Antibody Fv design against a Sphingomonas KTSC domain-containing protein

A tyrosine on a helix was the most distinctive residue of the site, a stretch of helices and loops on a KTSC domain-containing protein from Sphingomonas. The binder was an antibody Fv, made of a VH and a VL domain. All structures and all effects on binding described here were computed, and none was measured.

Target sequence: MRPKRLNSSIIDRVVFDDDAQTLLISFKQSGRYLYSGVPRAIYDALGKAASAGTYFNQCIKGQFPCRPERRRHRPGG

Starting Fv: VH: DVQLQESGPSLVKPSQTLSLTCSVTGDSITKFRYSWIRKFPGNRLEYMGYVYDKDDTNYNPSLKSRISITRDTSKNQYYLDLNSVTTEDTATYYCANIDRGYWGQGTLVTVSA VL: DIVLTQSPATLSVTPGNSVSLSCRASQSLIGLVHWYQQKSHESPRLLIKATSDRVSGIPSRFSGSGSGTDFTLSINSVETEDFGMYFCQQAHKGPYTFGGGTKLEIK

This is the structural model for those sequences.
């Protein structure tokens, strides 16, 4: 899956995994969040939206399970 | 498993406030939009509104002067207050997370003198 | 408000035949139309989310399609347990709204 950069004041980029139906959103100011159970149609619409931030607030925020994506402990390094 | 359960009065007099509680188990109400929906006689569904946080509450404009949806995150409950009811507010009231398909059993509230 | 108009109001069908239920929106929607089934004395049951994404456990004879203002729920080879009310619902823009419903009944 390749990251997709978006034209948005709050979203830097997204990664969608169609098999897992997950949407990883990297926010410019608040880190990364993994959204679960996201249909491809929502991902497609986010990428086509005139404002990805507005679309997120209207159609994704509070509607799908999410968790912060945290940096793992680095072994051996 | 996520479960939702409505509770409150089954009979309310006209002009009073209808107050209902939704108790949610199996998930935190802070993570999702939680909604109230009602079904009128004749099978018409009306979306009443949702609560998510202080800045993301949304009400049906036809109800906006009479409705308040609030939550108590420590009890994992959210609430419906509908003021100044009339007999036209007689309906089965559901609490729900509509985007994930979780609904309560519904509670019939009759508004009658 | 976004008005959803469902047609027909009642659809009579012989089991085994296929049907399509229509939902038309008063403005263009981007991907957030849900379809519900409600049988007598039951809570609504989510069948299809986001226009075409069938919920786990829903039989494959149910499918959803559409874009813009026109959305369809299709039921291939209707079975006797499929009779009841069907509602479309938009979650594109608050306030969310339901269609008026289509009653699917035995012919």
């Amino acid at each position: 899956m390749r990251p997709k950069r978006l034209n948005s004041s709050i979203i830097d980029r997204v990664v969608f995994d169609d098999d897992a139906q997950t949407l990883l959103i990297s926010f410019k100011q608040s880190g990364r969040y993994l959204y679960s159970g996201v249909p491809r149609a929502i991902y497609d619409a986010l990428g086509k939206a005139a404002s990805a931030g507005t679309y997120f607030n209207q159609c994704i925020k509070g509607q799908f399970p999410c968790r912060p994506e945290r940096r793992r402990h680095r072994p051996g390094g | 498993d996520v479960q939702l359960q409505e509770s409150g009065p089954s009979l309310v007099k006209p002009s009073q406030t209808l107050s209902l509680t939704c108790s949610v188990t199996g998930d935190s109400i802070t993570k999702f939009r939680y909604s109230w929906i009602r079904k009128f006689p004749g099978n018409r569904l009306e979306y009443m509104g949702y609560v998510y946080d202080k800045d993301d509450t949304n009400y049906n404009p036809s109800l906006k002067s009479r409705i308040s949806i609030t939550r108590d995150t420590s009890k994992n409950q959210y609430y419906l207050d509908l003021n100044s009811v009339t007999t036209e507010d007689t309906a089965t009231y559901y609490c729900a997370n509509i985007d994930r398909g979780y609904w309560g059993q519904g509670t019939l509230v009759t508004v009658s003198a | 408000d976004i008005v959803l108009t469902q047609s027909p109001a009642t659809l009579s069908v012989t089991p085994g035949n296929s049907v399509s239920l229509s939902c038309r929106a008063s403005q263009s929607l981007i991907g957030l139309v849900h379809w519900y089934q409600q049988k007598s004395h039951e809570s609504p049951r989510l069948l299809i989310k986001a226009t075409s994404d069938r919920v786990s456990g829903i039989p494959s004879r149910f499918s959803g399609s559409g874009s813009g203002t026109d959305f369809t729920l299709s039921i291939n080879s209707v079975e006797t347990e499929d009779f009841g009310m069907y509602f479309c619902q938009q979650a594109h823009k608050g306030p969310y709204t339901f269609g008026g419903g289509t009653k699917l009944e035995i012919k």

Residues were numbered sequentially along each chain, without an antibody numbering scheme. Binder residues are marked VH or VL, and all others belong to the target. Each trial was built on the best design so far, called the reference, and compared with it. The first reference was the starting Fv, which could not be placed reliably on the target.

Trial 1. VH Y52Q and VL Y96Q together ranked worse than the reference. They exchanged aromatic rings in CDR-H2 and CDR-L3 for flexible, polar amides. Neither design had a trustworthy position on the target, so no contact could explain the difference.

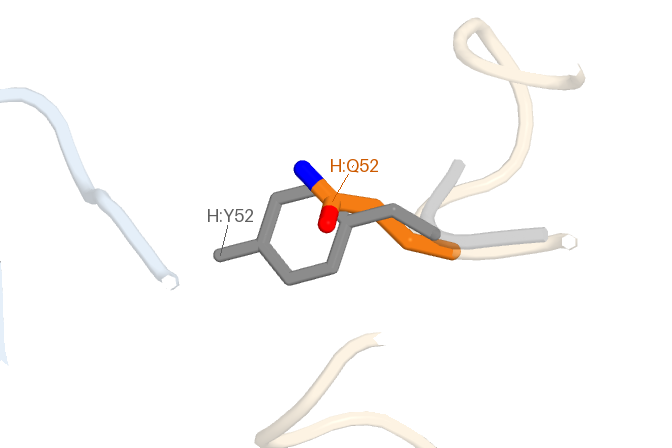
VH Y52Q, with the old binder laid onto the new pose and no target residue near enough to draw; close-ups show the old side chain in gray, the new one in orange and target residues in blue. These views use one predicted model apiece and draw its polar contacts as dashes; the text follows the consensus of the predictions, so the two can differ.

Trial 2. VL A91T was disfavored by the calculation. It put a larger, branched side chain with a hydroxyl into CDR-L3. The binding mode remained uncertain, leaving the cause unknown.

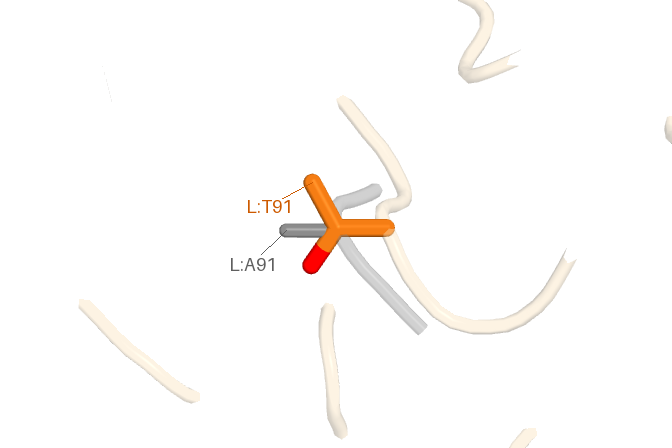
VL A91T, with the old binder laid onto the new pose and no target residue near enough to draw.

Trial 3. With VH R33E/D56E/D99H and VL Y96S, computed binding went down. The set reversed a charge in CDR-H1, lengthened an acid in CDR-H2, removed an acid from CDR-H3 and took a ring out of CDR-L3. Again there was no dependable interface to interpret, and the starting Fv stayed the reference.

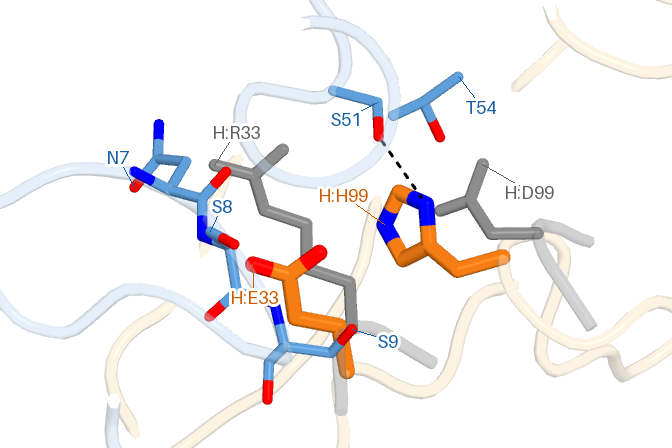
VH R33E/D99H, with the old binder laid onto the new pose, and target Asn7, Ser8, Ser9, Ser51 and Thr54.

Trial 4. VL I30L/K93I ranked better and became the reference. The Fv now had a credible placement, with VL Leu30 of CDR-L1 resting against the target's helical Ala45 and Tyr55. A methyl group and an aromatic ring are natural partners for leucine. VL Ile93 in CDR-L3 made no lasting contact, but an indirect benefit from removing the lysine could not be excluded.

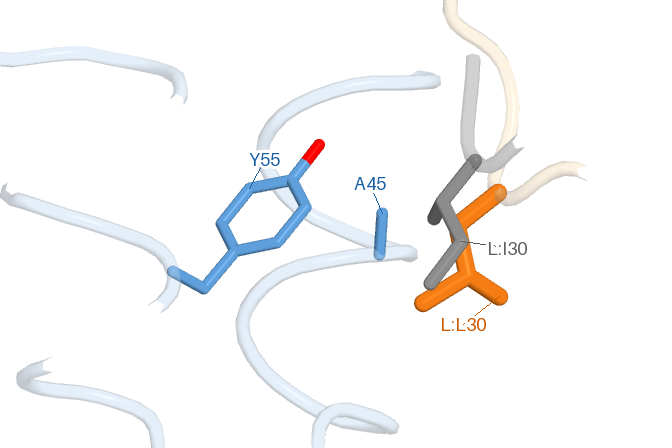
VL I30L with target Ala45 and Tyr55.

Trial 5. VH D99M made computed binding go up sharply, and it was carried forward. In CDR-H3, VH Asp99 had lain against target Gln63, whereas methionine reached both Gln63 and Phe64. VL His92 also gained a contact with target Cys59. A flexible, nonpolar side chain probably suited the phenylalanine and avoided the cost of partly burying a charge. As a lone mutation, this one could be credited with the gain.

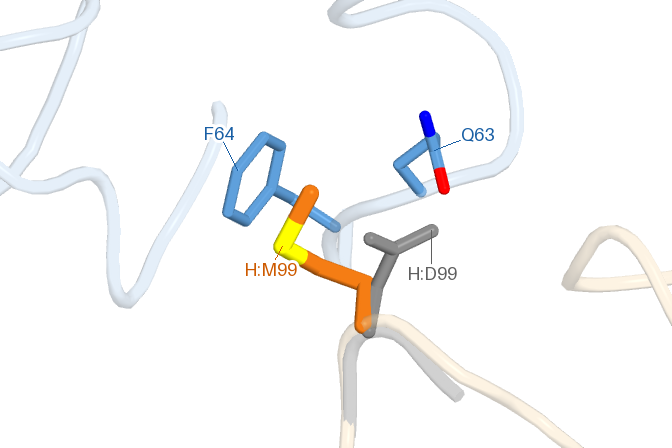
VH D99M with target Gln63 and Phe64.

Trial 6. VH R33K with VL T51I/D53E/H92Q was predicted to be harmful and was dropped. In CDR-H1, VH Lys33 kept the arginine's hydrogen bonds to the backbone of target Asn57, Gln58 and Lys61. In CDR-L2, VL position 51 stayed off the target, while VL Glu53 remained on Pro39 and added a hydrogen bond to Gln21. VL Tyr96 gained one to Gln63. However, VL Gln92 touched only Cys59, where histidine had also met Tyr55. That loss may have outweighed the new bonds, though the mutations were not tested separately.

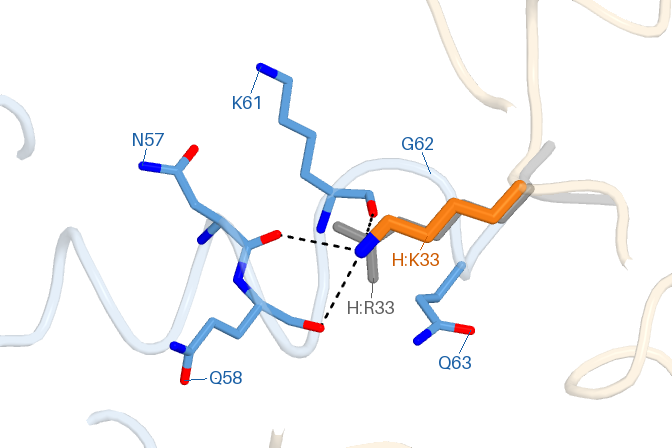
VH R33K with target Asn57, Gln58, Lys61, Gly62 and Gln63.

Trial 7. VL D53T was predicted to be harmless, ranking about level with the reference, which was retained. Threonine sat against target Pro39 as aspartate had, and VL Leu30 picked up a contact with target Lys48. The negative charge appeared dispensable, as might be expected beside a proline.

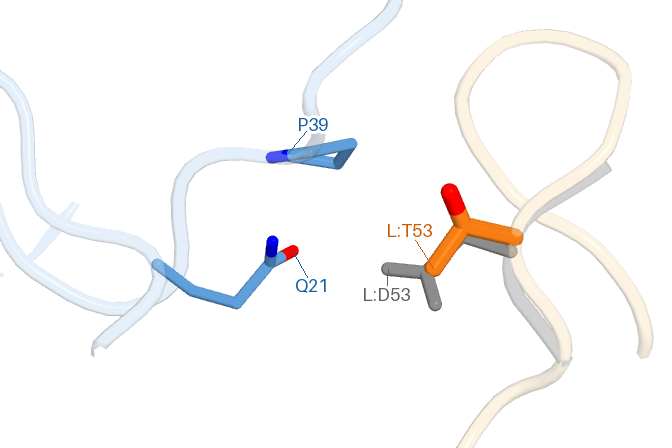
VL D53T with target Gln21 and Pro39.

Trial 8. The calculation favored VH R33K with VL G31A/H92E, giving a new reference. The methyl of VL Ala31 met target Ala41, which glycine had not steadily reached. VL Glu92 kept the contact with Tyr55 and let go of Cys59, the reverse of glutamine in trial 6. VH Lys33 still bonded to the backbone of Asn57 and Lys61, and its main chain to that of Gly62, but it lost Gln58 and Gln63. The small nonpolar contact at Ala41 was a plausible source of the gain. Lysine had now appeared in both a losing and a winning set, so its own effect was unclear.

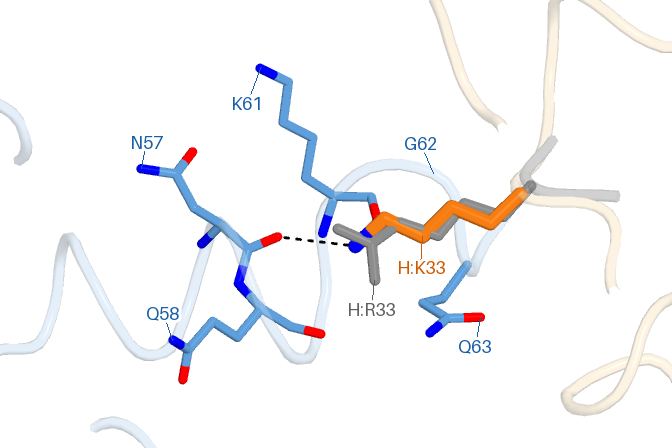
VH R33K with target Asn57, Gln58, Lys61, Gly62 and Gln63.

Trial 9. VL L30I/A31E/L32F ranked far worse. VL Ile30 lost the leucine's hold on target Ala45, Ala49 and Tyr55. VL Glu31 left Ala41 for Ala45 and a salt bridge with Lys48, and VL Phe32 lay on Ala41 and Ile42, where leucine had spanned Ile42 and Cys59. Elsewhere, VH Phe32 lost Gln63 and VL Ala50 lost Ile42, while VH Asp56 paired with Lys61. The added salt bridges did not rescue the design, which suggested that a close fit of CDR-L1 mattered more than charge pairing.

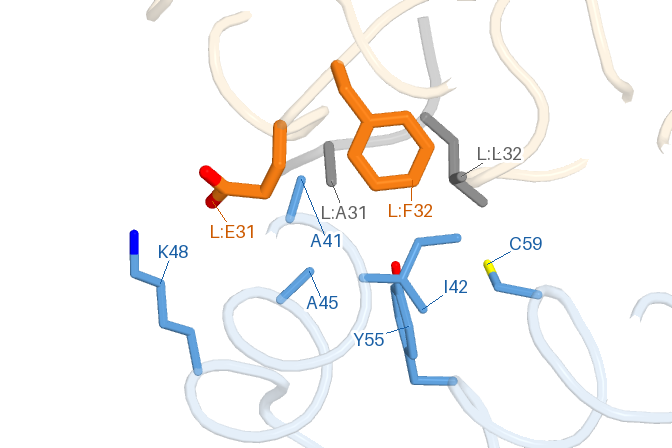
VL A31E/L32F with target Ala41, Ile42, Ala45, Lys48, Tyr55 and Cys59.

Trial 10. Computed binding went down steeply with VH Y52E and VL A31L/Y96F. In the reference, VH Tyr52 covered target Lys61 and Gly62, VL Ala31 met Ala41, and VL Tyr96 hydrogen-bonded to the backbone of Gln58. The variant could no longer be placed with confidence. Phenylalanine lacks the hydroxyl for such a bond, glutamate offers no flat ring, and leucine may have crowded the helix. Any of these could have contributed.

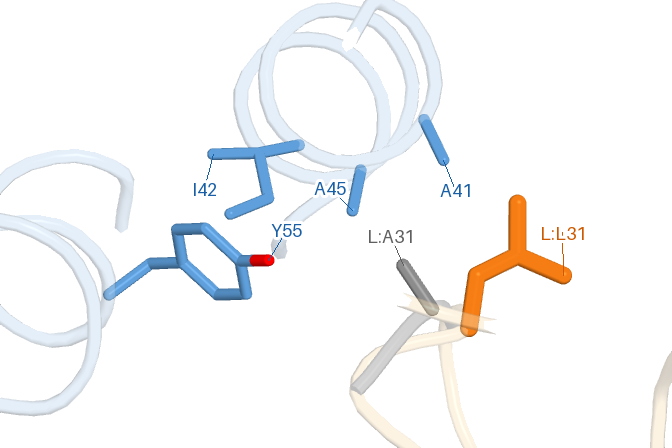
VL A31L with target Ala41, Ile42, Ala45 and Tyr55.

Trial 11. VH F32V/Y52N was strongly disfavored by the calculation. VH Phe32 in CDR-H1 had lain along target Gln63, Phe64 and Pro65, continuing the coverage that VH Tyr52 gave to Lys61 and Gly62. With both rings gone, the predicted placement became unreliable. The smaller side chains probably covered too little of this loop.

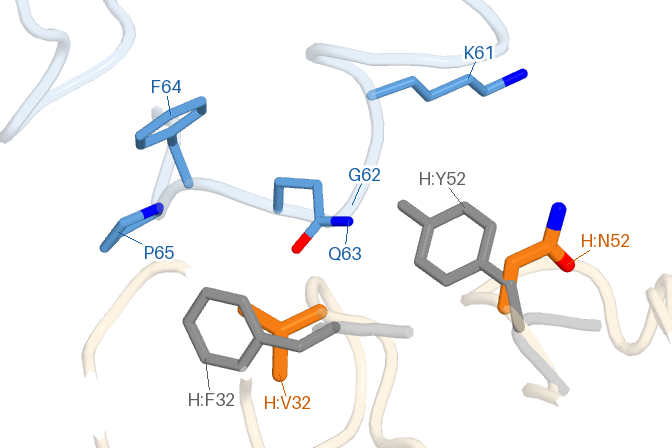
VH F32V/Y52N with target Lys61, Gly62, Gln63, Phe64 and Pro65.

Trial 12. VH K31T/Y52I plus VL A31S was predicted to be very harmful. VH position 31 only grazed target Gly62 before and after. VH Ile52 kept Lys61 but lost Gly62, whose exposed backbone suits a flat ring. VL Ser31 stayed on Ala41 and added hydrogen bonds to its backbone and to Tyr55, and VH Asp56 formed a salt bridge with Lys61. Extra polar contacts again accompanied a loss, with the missing tyrosine a likely but unproven cause.

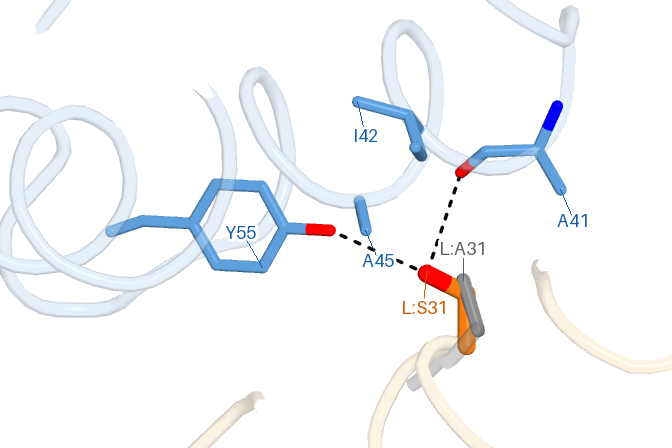
VL A31S with target Ala41, Ile42, Ala45 and Tyr55.

Trial 13. VH T57I with VL L32N/S52N/D53T was predicted to be helpful, and all were carried forward. VL Asn32 gave up the leucine's contact with target Ile42, kept Cys59 and formed a hydrogen bond to Tyr55. VL Asn52 newly brushed Ala41, VL Thr53 stayed on Pro39, and VH position 57 in CDR-H2 remained clear of the target. Since VL D53T alone had been neutral, the compact amide paired with the tyrosine seemed the likeliest contributor, although it was never isolated.

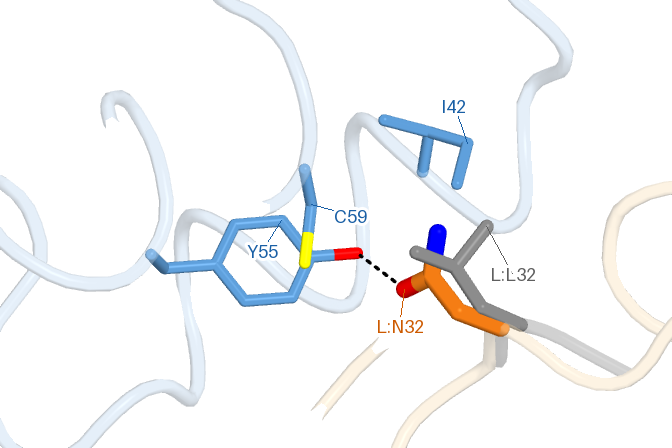
VL L32N with target Ile42, Tyr55 and Cys59.

Trial 14. VH Y52L with VL L30A/A31P/Y96D ranked far below the reference. VH Leu52 preserved the contacts with target Lys61 and Gly62, but CDR-L1 loosened. VL Ala30 only skimmed Ala45 and lost Ala49 and Tyr55, VL Pro31 hardly reached Ala41, and VL Asn32 left Cys59. VL Asp96 lost the tyrosine's bond to Gln58, although the backbones of VL Ala91 and Gly94 now bonded to that residue. Reduced coverage of the helices offered a reasonable explanation.

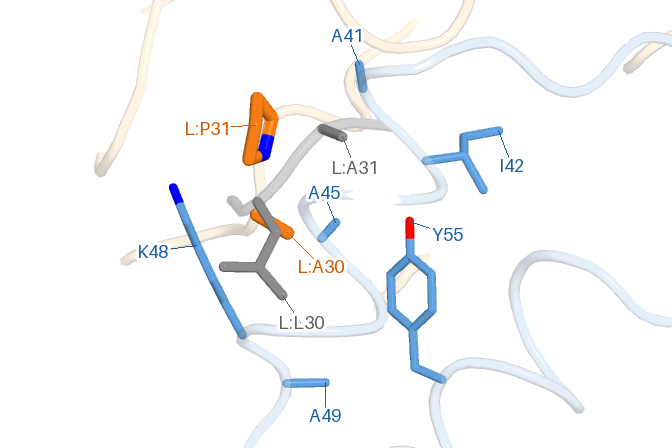
VL L30A/A31P with target Ala41, Ile42, Ala45, Lys48, Ala49 and Tyr55.

Trial 15. VH F32Y and VL A31I/N32D/I93V lowered computed binding. VH Tyr32 held target Gly62, Phe64 and Pro65 but lost Gln63. VL Ile31 spread from Ala41 to Ile42 and Ala45, VL Asp32 kept the bond to Tyr55 and the contact with Cys59, and VL position 93 stayed out of the interface. Meanwhile VL Ala50 lost Pro39 and VL Glu92 lost Tyr55. The bulkier isoleucine may have displaced these contacts, or the new charge may have been costly to bury.

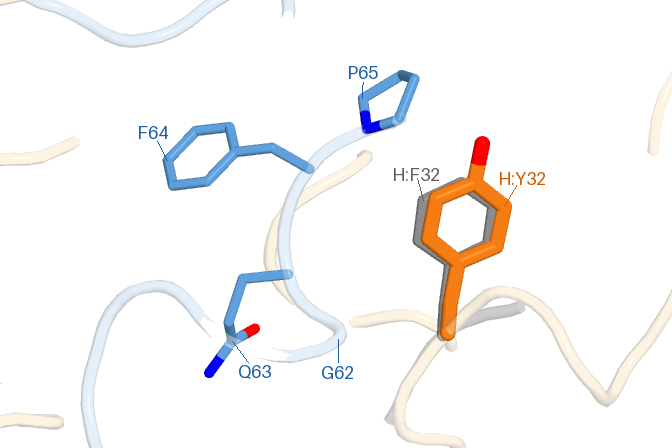
VH F32Y with target Gly62, Gln63, Phe64 and Pro65.

Trial 16. VH F32P with VL A50E/G94L was heavily disfavored. In the reference, VH Phe32 ran along target Gly62 to Pro65, VL Ala50 of CDR-L2 nestled against Pro39 and Ile42, and VL Gly94 of CDR-L3 made no steady contact. The variant had no credible binding mode. Losing the ring, putting a charge against a nonpolar patch and restricting loop backbones were all possible causes.

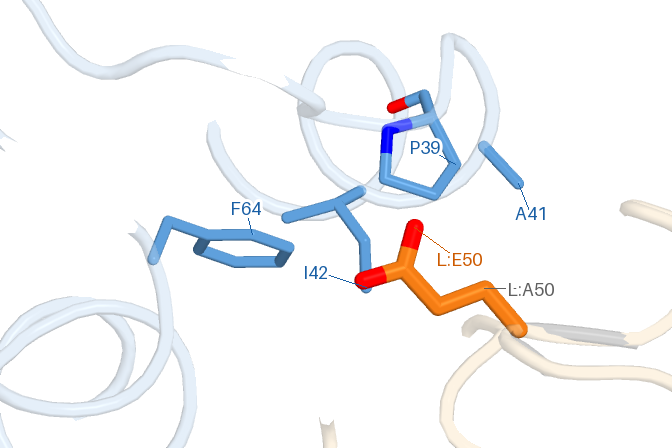
VL A50E, with the variant laid onto the earlier design's pose, and target Pro39, Ala41, Ile42 and Phe64.

The best design overall came from trial 13. It carried VH R33K/T57I/D99M and VL I30L/G31A/L32N/S52N/D53T/H92E/K93I, ranked far better than the starting Fv, and had a confidently predicted interface.

Final Fv: VH: DVQLQESGPSLVKPSQTLSLTCSVTGDSITKFKYSWIRKFPGNRLEYMGYVYDKDDINYNPSLKSRISITRDTSKNQYYLDLNSVTTEDTATYYCANIMRGYWGQGTLVTVSA VL: DIVLTQSPATLSVTPGNSVSLSCRASQSLLANVHWYQQKSHESPRLLIKATNTRVSGIPSRFSGSGSGTDFTLSINSVETEDFGMYFCQQAEIGPYTFGGGTKLEIK

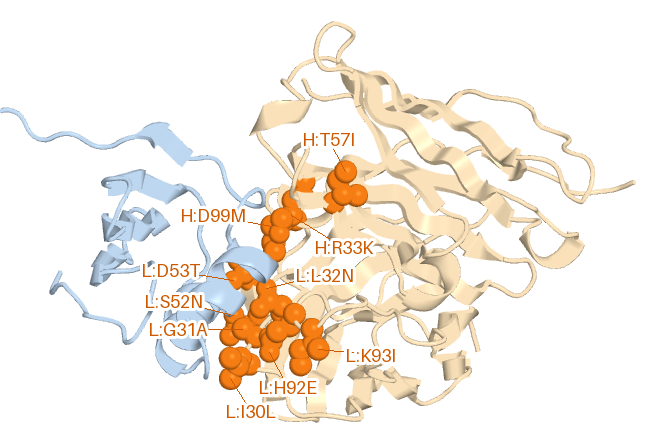
The whole final complex, with the target in pale blue, the binder in pale orange and side chains that differ from the start as orange spheres.

On the target loop from Lys61 to Pro65, the predictions favored aromatic and nonpolar cover from VH. Methionine at VH 99, beside Gln63 and Phe64, was the only gain traced to a single mutation. Phenylalanine at VH 32 and tyrosine at VH 52 were best left in place: every set that replaced either ranked worse, although neither was changed alone. Exposed target backbone from Asn57 to Lys61 took hydrogen bonds from lysine or arginine at VH 33 and from tyrosine at VL 96.

Around Tyr55, the predictions favored a close fit from VL: leucine at 30 against Ala45, Ala49 and Tyr55, alanine at 31 against Ala41, and asparagine at 32 bonded to Tyr55. Glutamate at VL 92 lay against Tyr55 and Cys59, alanine at VL 50 met Pro39 and Ile42, and VL 53 accepted aspartate or threonine. The calculation disfavored sets that removed the interface rings, enlarged VL Ala31, put a charge at VL 50, or gained salt bridges and hydrogen bonds at the expense of nonpolar contact.